Scientist: A phenylalanine sits in a loop at this site on the target, the mouse serine hydrolase RBBP9.

The target sequence is: MASPNKAVIVPGNGGGDVATHGWYGWVKKGLEQIPGFQCLAKNMPDPITARESIWLPFMETELHCDEKTIIIGHSSGAIAAMRYAETHQVYALVLVSAYTSDLGDENERASGYFSRPWQWEKIKANCPHIVQFGSTDDPFLPWKEQQEVADRLDAKLYKFTDRGHFQNTEFHELISVVKSMLKGPE

The starting minibinder, 92 residues long, is: MLRVGLSLVVHNGEEWTRFRLIARDRRSGDETTSDHYVPAKSLRRPSRSPRVQLFARALRLIRAGDSEELAALFARAYPVELDGEVEVEESQ

Co-folded model of the target and the binder:
């Protein structure tokens, strides 16, 4: 029913300028060439810890994530996107470098995202389209956790062996996935 | 070429070390920058976190001046062009 009219890029924590870091700006520019489609990427508040209590309200009030929004989340941004979808309808999640635990990391624990069980069923109920990009050679994220996300969300998983933590500067596969979502229902 | 910058940052009343990695994306040829923040105290003690372990090792290699091993450490994490040179910039 609802066709998506925008994408929002939620970056990983610790970021510099979202406009120039990694693939975020490149994807934003690529998606903005689609007629009638917006792509929004803003520098996040609390960029070091990415606290849930700060990022989720920002996604609602400043990024305007709604049922016509494709949320593209990277690392901490993927985690925020998943928690957001537990309680908000969105059109799609495009998850890059997603994981499930604080990884024994004090900063991840302090973020608040990992203090309670994941509500996988609520995410799926609120989000009809879930795509995931993961790489087995990610030095920070065990593959087991990336696979767990895909299994629990029934995500369409694009599995790589050589993309590390996805800090590349161009991301053609992501553009292709978003464009395929915009072809509409057949 | 990999360049690594170190900085001290105060966040939430604690000292953090910022590792700024500047490398070249092998596929596109473009320069890429990534920042990584680790609490300074976490770098001084054992950790179960793979990320903290990696940056604690990186810090030891930087202090030792072992640029070849530092480049090797990060080659697994980033698609970088290795040219045998590593530059370290400190601003503590």
């Amino acid at each position: 029913m609802a066709s998506p009219n925008k994408a929002v890029i939620v970056p990983g924590n610790g970021g510099g300028d979202v406009a120039t870091h990694g693939w975020y700006g490149w994807v934003k520019k690529g998606l903005e060439q689609i007629p009638g489609f917006q792509c929004l990427a803003k520098n996040m508040p609390d960029p070091i810890t990415a606290r849930e209590s700060i990022w989720l309200p920002f996604m609602e009030t400043e990024l305007h994530c709604d049922e016509k929004t494709i949320i593209i989340g990277h690392s901490s941004g993927a985690i925020a996107a998943m928690r957001y979808a537990e309680t908000h309808q969105v059109y799609a999640l495009v998850l890059v470098s997603a994981y499930t635990s604080d990884l024994g990391d004090e900063n991840e624990r302090a973020s608040g995202y990992f203090s309670r069980p994941w509500q996988w069923e609520k995410i799926k109920a609120n989000c009809p389209h879930i795509v995931q990009f993961g790489s087995t050679d990610d030095p920070f994220l065990p593959w087991k956790e990336q696979q767990e996300v895909a299994d629990r969300l029934d995500a369409k998983l694009y599995k790589f062996t050589d993309r590390g933590h996805f800090q590349n500067t161009e991301f053609h596969e992501l553009i292709s996935v978003v464009k395929s979502m915009l072809k509409g229902p057949e | 070429m990999l360049r690594v910058g170190l900085s001290l940052v105060v966040h939430n009343g604690e000292e953090w070390t910022r590792f700024r990695l500047i490398a070249r994306d092998r596929r596109s040829g473009d320069e890429t920058t990534s920042d990584h923040y680790v609490p300074a105290k976490s770098l001084r003690r054992p950790s179960r976190s793979p990320r903290v372990q990696l940056f604690a090792r990186a810090l030891r290699l930087i202090r030792a001046g072992d640029s070849e091993e530092l480049a090797a450490l990060f080659a697994r994490a980033y698609p970088v062009e290795l040219d045998g040179e590593v530059e370290v910039e400190e601003s503590q």

How are its variants judged?

Colleague: Each candidate is compared with the baseline, the best design so far. All structures and changes in binding are computed predictions, unconfirmed by measurement.

Scientist: What happens on swapping the binder's loop residue Tyr78 to Leu?

Colleague: It is a large predicted loss. Both side chains touch target Gln167, so that contact doesn't explain it. Elsewhere, binder Asp25 and Ser28 lose hydrogen bonds to target Thr169.

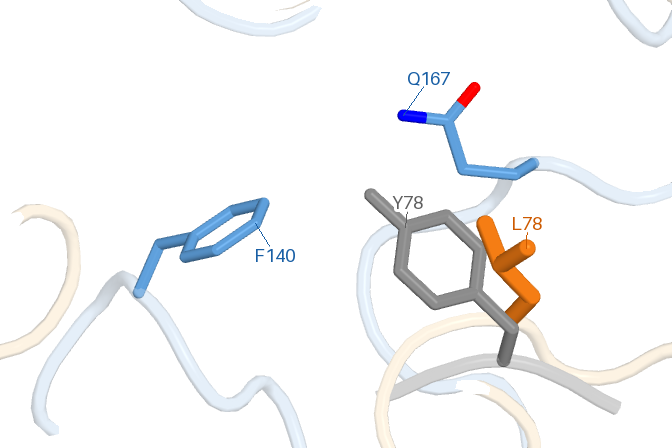
Tyr78 to Leu near target Phe140 and Gln167, with the old side chain gray, the new one orange and target residues blue. The close-ups each come from a single predicted structure, whose polar contacts are dashed; the text counts only contacts that most of the models share.

Scientist: And Tyr37 to Ile, in the third strand?

Colleague: That scores far below the baseline. Tyrosine spans target Gly14 and Ile48, while isoleucine meets only Ile48. The shorter, branched side chain probably lacks the reach.

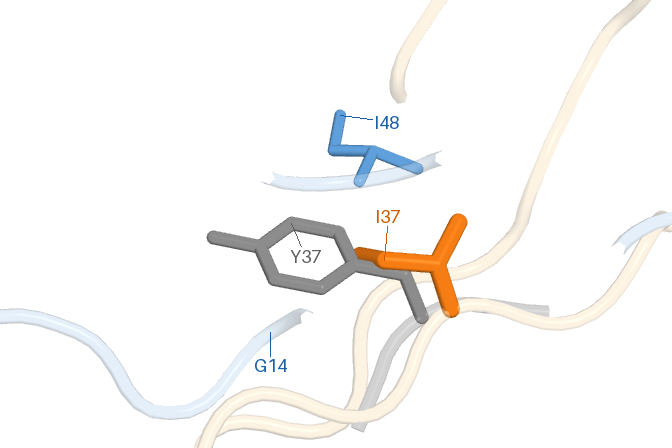
Tyr37 to Ile, with target Gly14 and Ile48.

Scientist: What about Tyr37 to His?

Colleague: The modelled interaction gets weaker. Histidine keeps both contacts and adds a hydrogen bond to the target's Gly14 backbone, but its polar ring may be a poorer partner for target Ile48.

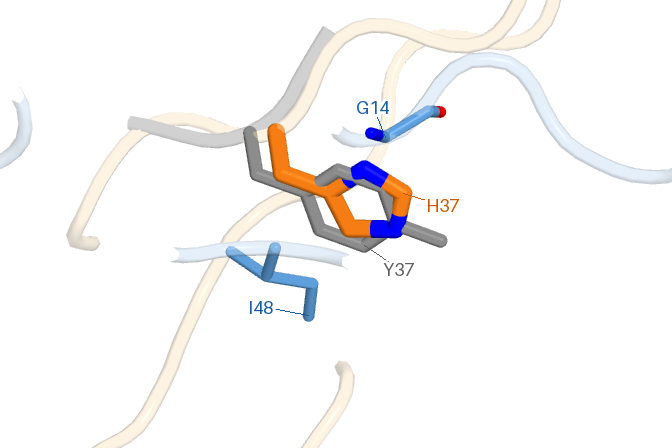
Tyr37 to His, with target Gly14 and Ile48.

Scientist: How does Ser28 to Lys fare, in a binder loop?

Colleague: It is computed to be unfavorable. Lysine forms a salt bridge with target Glu170, but the hydrogen bonds from binder Ser28 and Asp25 to target Thr169 disappear. The new charge pair apparently doesn't repay that.

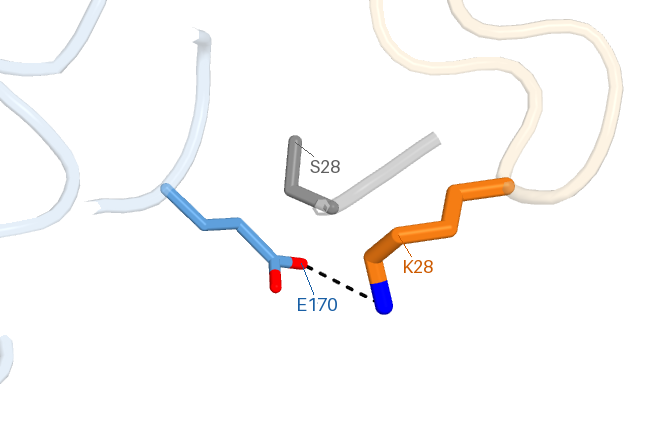
Ser28 to Lys near target Glu170, with the old binder laid onto the new pose.

Scientist: Suppose we pair His11 to Asp, in the first strand, with His36 to Phe, in the third?

Colleague: The candidate scores level with the baseline. Aspartate stays against target Ile48, but loses histidine's hydrogen bond to target Thr49 and sits near the like-charged target Asp46. Either ring at binder position 36 meets target Phe140. The swaps could be neutral or could cancel.

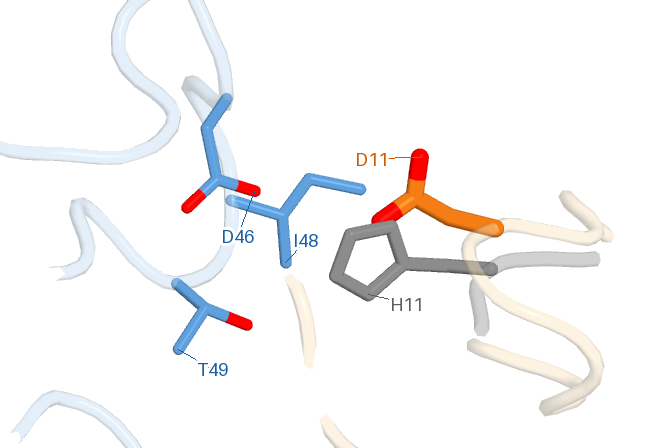
His11 to Asp, with target Asp46, Ile48 and Thr49.

Scientist: And Asp35 to Val, in the third strand?

Colleague: The prediction is essentially unchanged. Aspartate only grazes target Gly14 and Gly16, and valine settles against Gly14 without evident benefit.

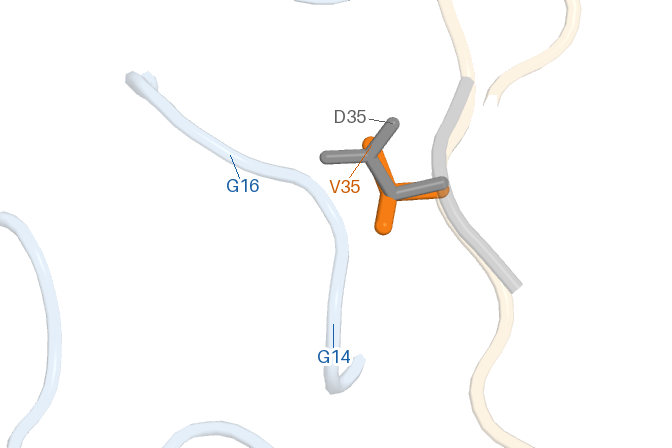
Asp35 to Val, with target Gly14 and Gly16.

Scientist: What if Asp35 to Val comes with Tyr37 to His?

Colleague: Together they give a predicted loss. Valine now meets target Gly15, and histidine keeps tyrosine's contacts with target Gly14 and Ile48. The single swaps point to histidine as the likelier cause.

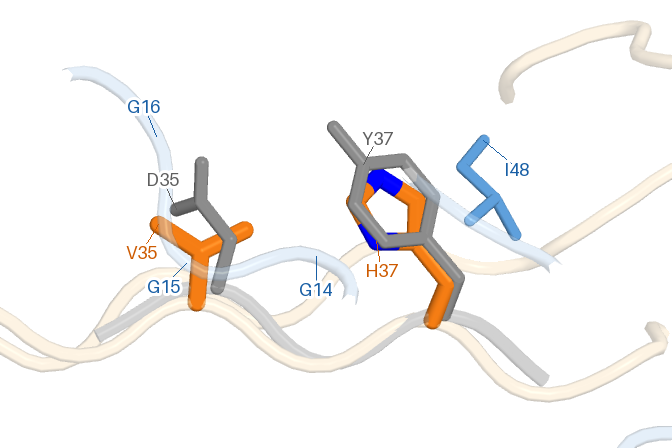
Tyr37 to His and Asp35 to Val, with target Gly14, Gly15, Gly16 and Ile48.

Scientist: What does the loop swap Ser47 to Arg do?

Colleague: It scores below the baseline. Serine just brushes target Gly104, whereas arginine brings its positive charge near target Arg109, suggesting repulsion.

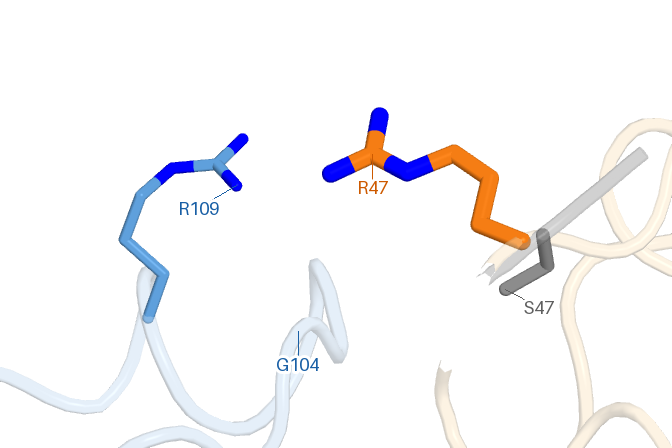
Ser47 to Arg, with target Gly104 and Arg109.

Scientist: How about Ser34 to Val in the third strand, with Ala77 to Leu in the third helix?

Colleague: That is a predicted gain, and both swaps enter the baseline. Valine rests against target His21 and Gln167, which serine hardly reaches. Leucine keeps alanine's contact with target Pro139 and extends to target Phe140. Fuller nonpolar packing plausibly helps, though neither swap can be credited alone.

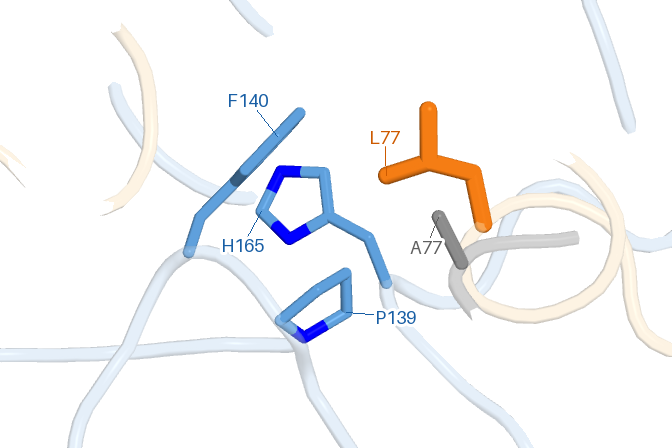
Ala77 to Leu, with target Pro139, Phe140 and His165.

Scientist: And Pro50 to Ala, in the second helix?

Colleague: The swap is computed to be unfavorable. Proline lies against target Phe140 in this baseline, while alanine only skims it and target Pro139. The proline ring probably supplies useful surface and may also steady the helix.

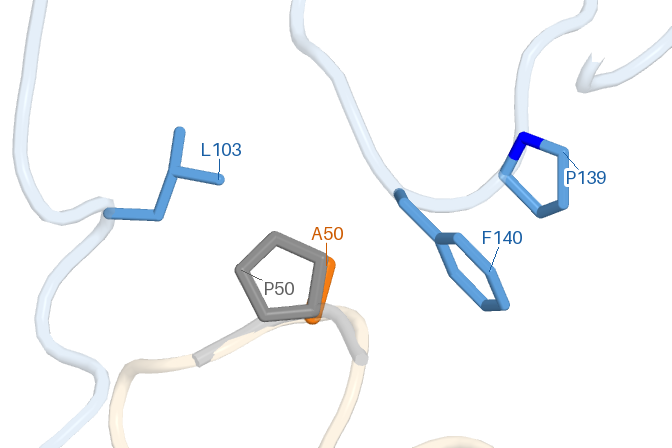
Pro50 to Ala, with target Leu103, Pro139 and Phe140.

Scientist: What comes of Thr32 to Leu, in the third strand, plus Leu77 to Ile?

Colleague: There is no clear predicted change. Leucine at position 32 still touches target Thr169 but gives up threonine's hydrogen bonds to the target backbone at Thr20 and Gly22. Isoleucine keeps contact with target Pro139 and Phe140, and its backbone bonds to that of target His165. These effects may offset each other.

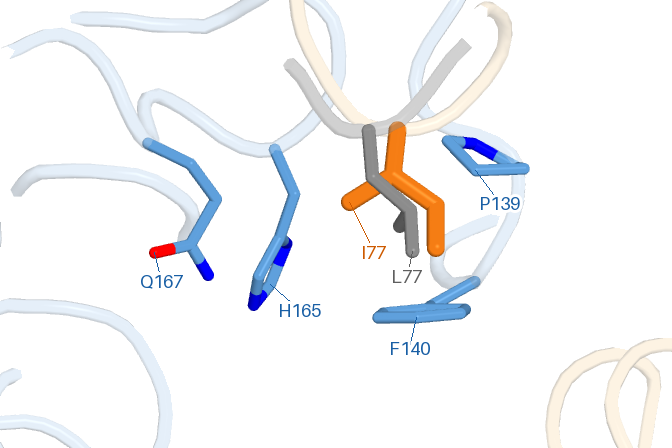
Leu77 to Ile, with target Pro139, Phe140, His165 and Gln167.

Scientist: What about Tyr37 to Met?

Colleague: The modelled interaction gets stronger, and methionine is carried forward. Like tyrosine, it spans target Gly14 and Ile48, and binder Asp35 gains a backbone hydrogen bond with target Gly15. A flexible, nonpolar chain may offer the reach isoleucine lacks without histidine's polarity, while letting the strand settle.

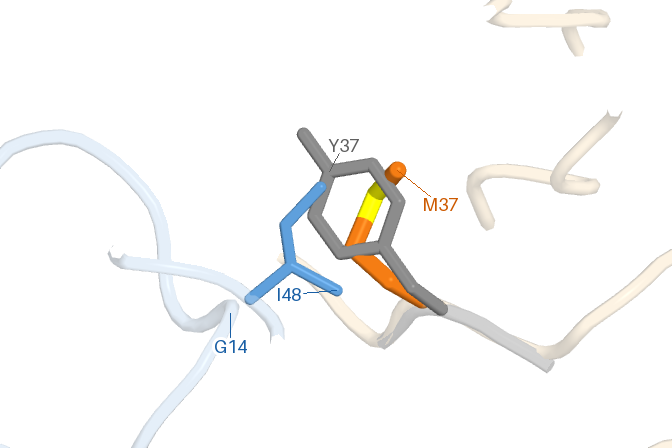
Tyr37 to Met, with target Gly14 and Ile48.

Scientist: And Ser49 to Tyr, in the loop before the second helix?

Colleague: It scores far below the baseline. Tyrosine touches target Leu103, Gly104 and Asp105, trading serine's hydrogen bond to Asp105 for one to the Gly104 backbone. Binder Pro50 leaves target Phe140, and binder Arg45 loses its salt bridge to target Glu106, so the bulky ring may displace its neighbors.

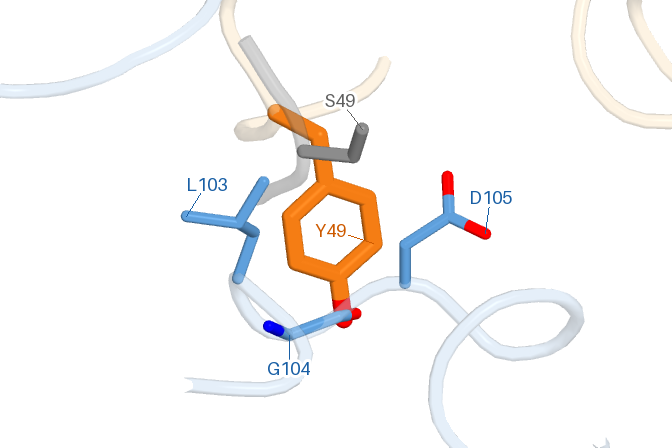
Ser49 to Tyr, with target Leu103, Gly104 and Asp105.

Scientist: Suppose Asp25 to Asn, in the second strand, comes with Phe55 to Ile, in the second helix?

Colleague: The predicted loss is large, and the binder shifts on the target. Asparagine loses aspartate's hydrogen bond to target Thr169. Phenylalanine lies against target Phe140, but isoleucine finds no lasting contact. Either swap, or both, could be responsible.

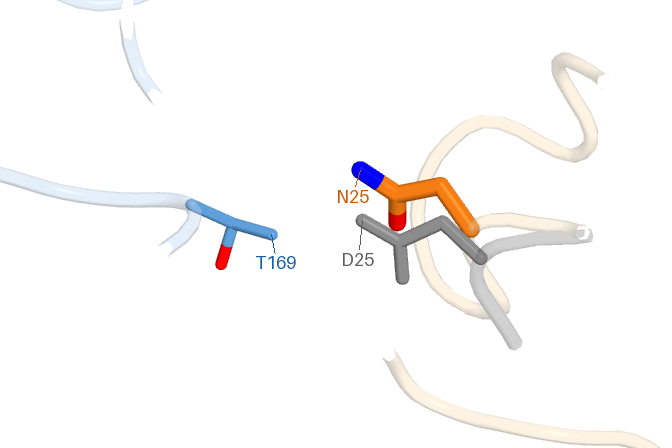
Asp25 to Asn near target Thr169, with the old binder laid onto the new pose.

Scientist: How does Leu54 to Phe fare, in the second helix?

Colleague: It is computed to be favorable and joins the baseline. Both residues touch target Pro139 and Phe140, but a broad aromatic face may fit those rings better. Binder Tyr78 also gains a hydrogen bond to target Gln167.

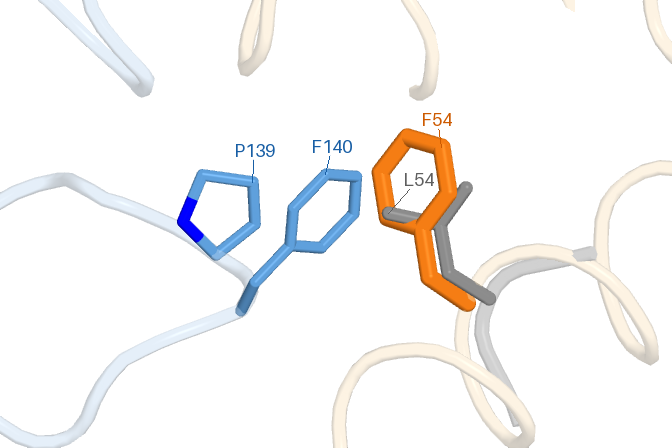
Leu54 to Phe, with target Pro139 and Phe140.

Scientist: And Asp30 to Lys with Asp35 to Val, both in the third strand?

Colleague: The modelled interaction gets weaker. Lysine replaces a like-charge pairing with a salt bridge to target Glu170. Valine, however, loses aspartate's backbone bond to target Gly15 and its contact with target Gly16, while binder Thr32 and Thr33 lose hydrogen bonds to target Thr20. The strand seems to loosen, though neither swap is isolated on this baseline.

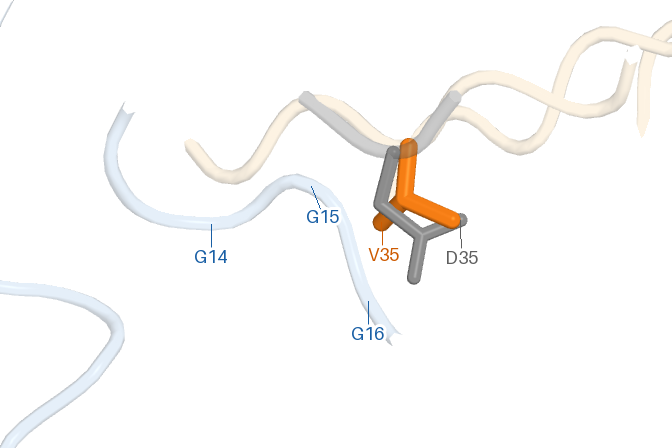
Asp35 to Val, with target Gly14, Gly15 and Gly16.

Scientist: What does Tyr78 to Leu do on the present baseline?

Colleague: It scores about the same, although leucine loses the hydrogen bond to target Gln167 and scarcely reaches that residue. The swap is costly in the starting design, so perhaps the added packing nearby now makes tyrosine dispensable.

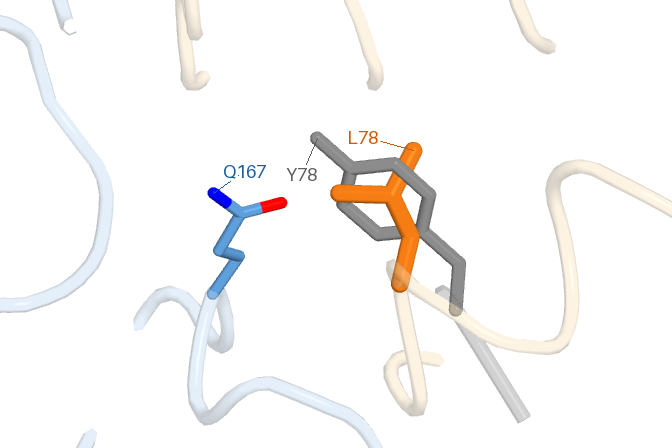
Tyr78 to Leu, with target Gln167.

Scientist: How about Asp30 to Glu?

Colleague: Neither a gain nor a loss is predicted. Both acids touch target Thr169, and glutamate avoids the close approach to target Glu170. Any relief may be offset as binder Val34 and Tyr78 lose interactions with target Gln167.

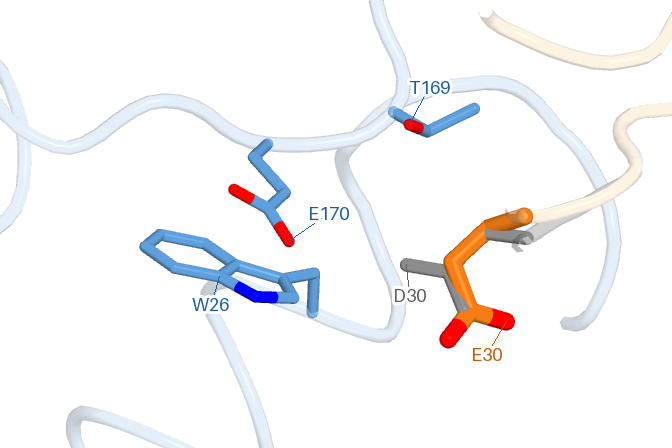
Asp30 to Glu, with target Trp26, Thr169 and Glu170.

Scientist: And Arg51 to Leu, in the second helix?

Colleague: The modelled interaction holds steady. Leucine gives up the salt bridge to target Asp105 but stays against target Phe140, suggesting that the charge is not essential here.

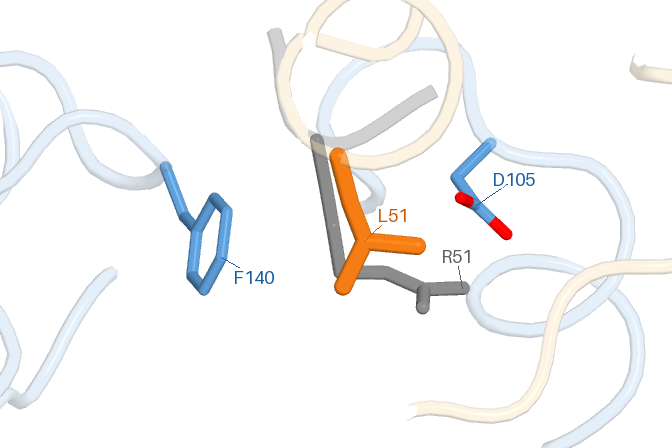
Arg51 to Leu, with target Asp105 and Phe140.

Scientist: Which candidate is best overall?

Colleague: The one combining Ser34 to Val, Tyr37 to Met, Leu54 to Phe and Ala77 to Leu. It scores far above the start, and its interface is predicted with confidence.

Its sequence is: MLRVGLSLVVHNGEEWTRFRLIARDRRSGDETTVDHMVPAKSLRRPSRSPRVQFFARALRLIRAGDSEELAALFARLYPVELDGEVEVEESQ

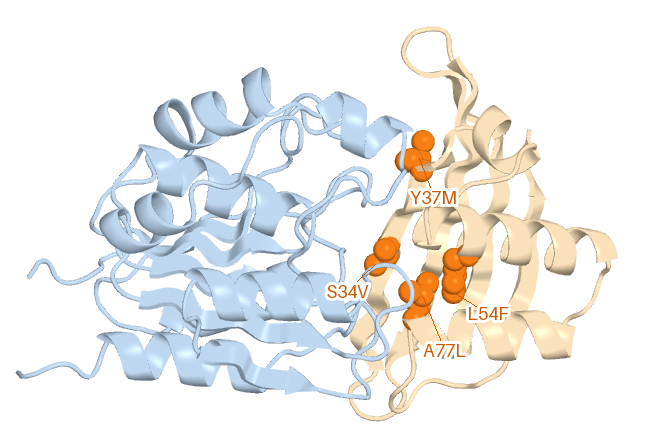
The final complex, with the target pale blue, the binder pale orange and side chains that differ from the start as orange spheres.

Scientist: So what does this target want from a binder?

Colleague: The predictions favor a nonpolar cluster around target Pro139 and Phe140, built from binder Pro50, aromatic rings at 54 and probably 55, and leucine or isoleucine at 77. They also favor a third strand lying close along the target's loops. There, binder Met37 spans target Gly14 and Ile48, binder Val34 meets target His21 and Gln167, and binder Thr32, Thr33 and Asp35 hydrogen-bond to the target backbone.

Small polar residues appear to suit binder positions 25 and 28, near target Thr169, and position 49, beside target Asp105. In the binder, the predictions disfavor isoleucine or histidine at 37, a bulky ring at 49, alanine at 50 and arginine at 47, near target Arg109. Nor do they reward a new salt bridge to target Glu170 when existing hydrogen bonds are lost along the way.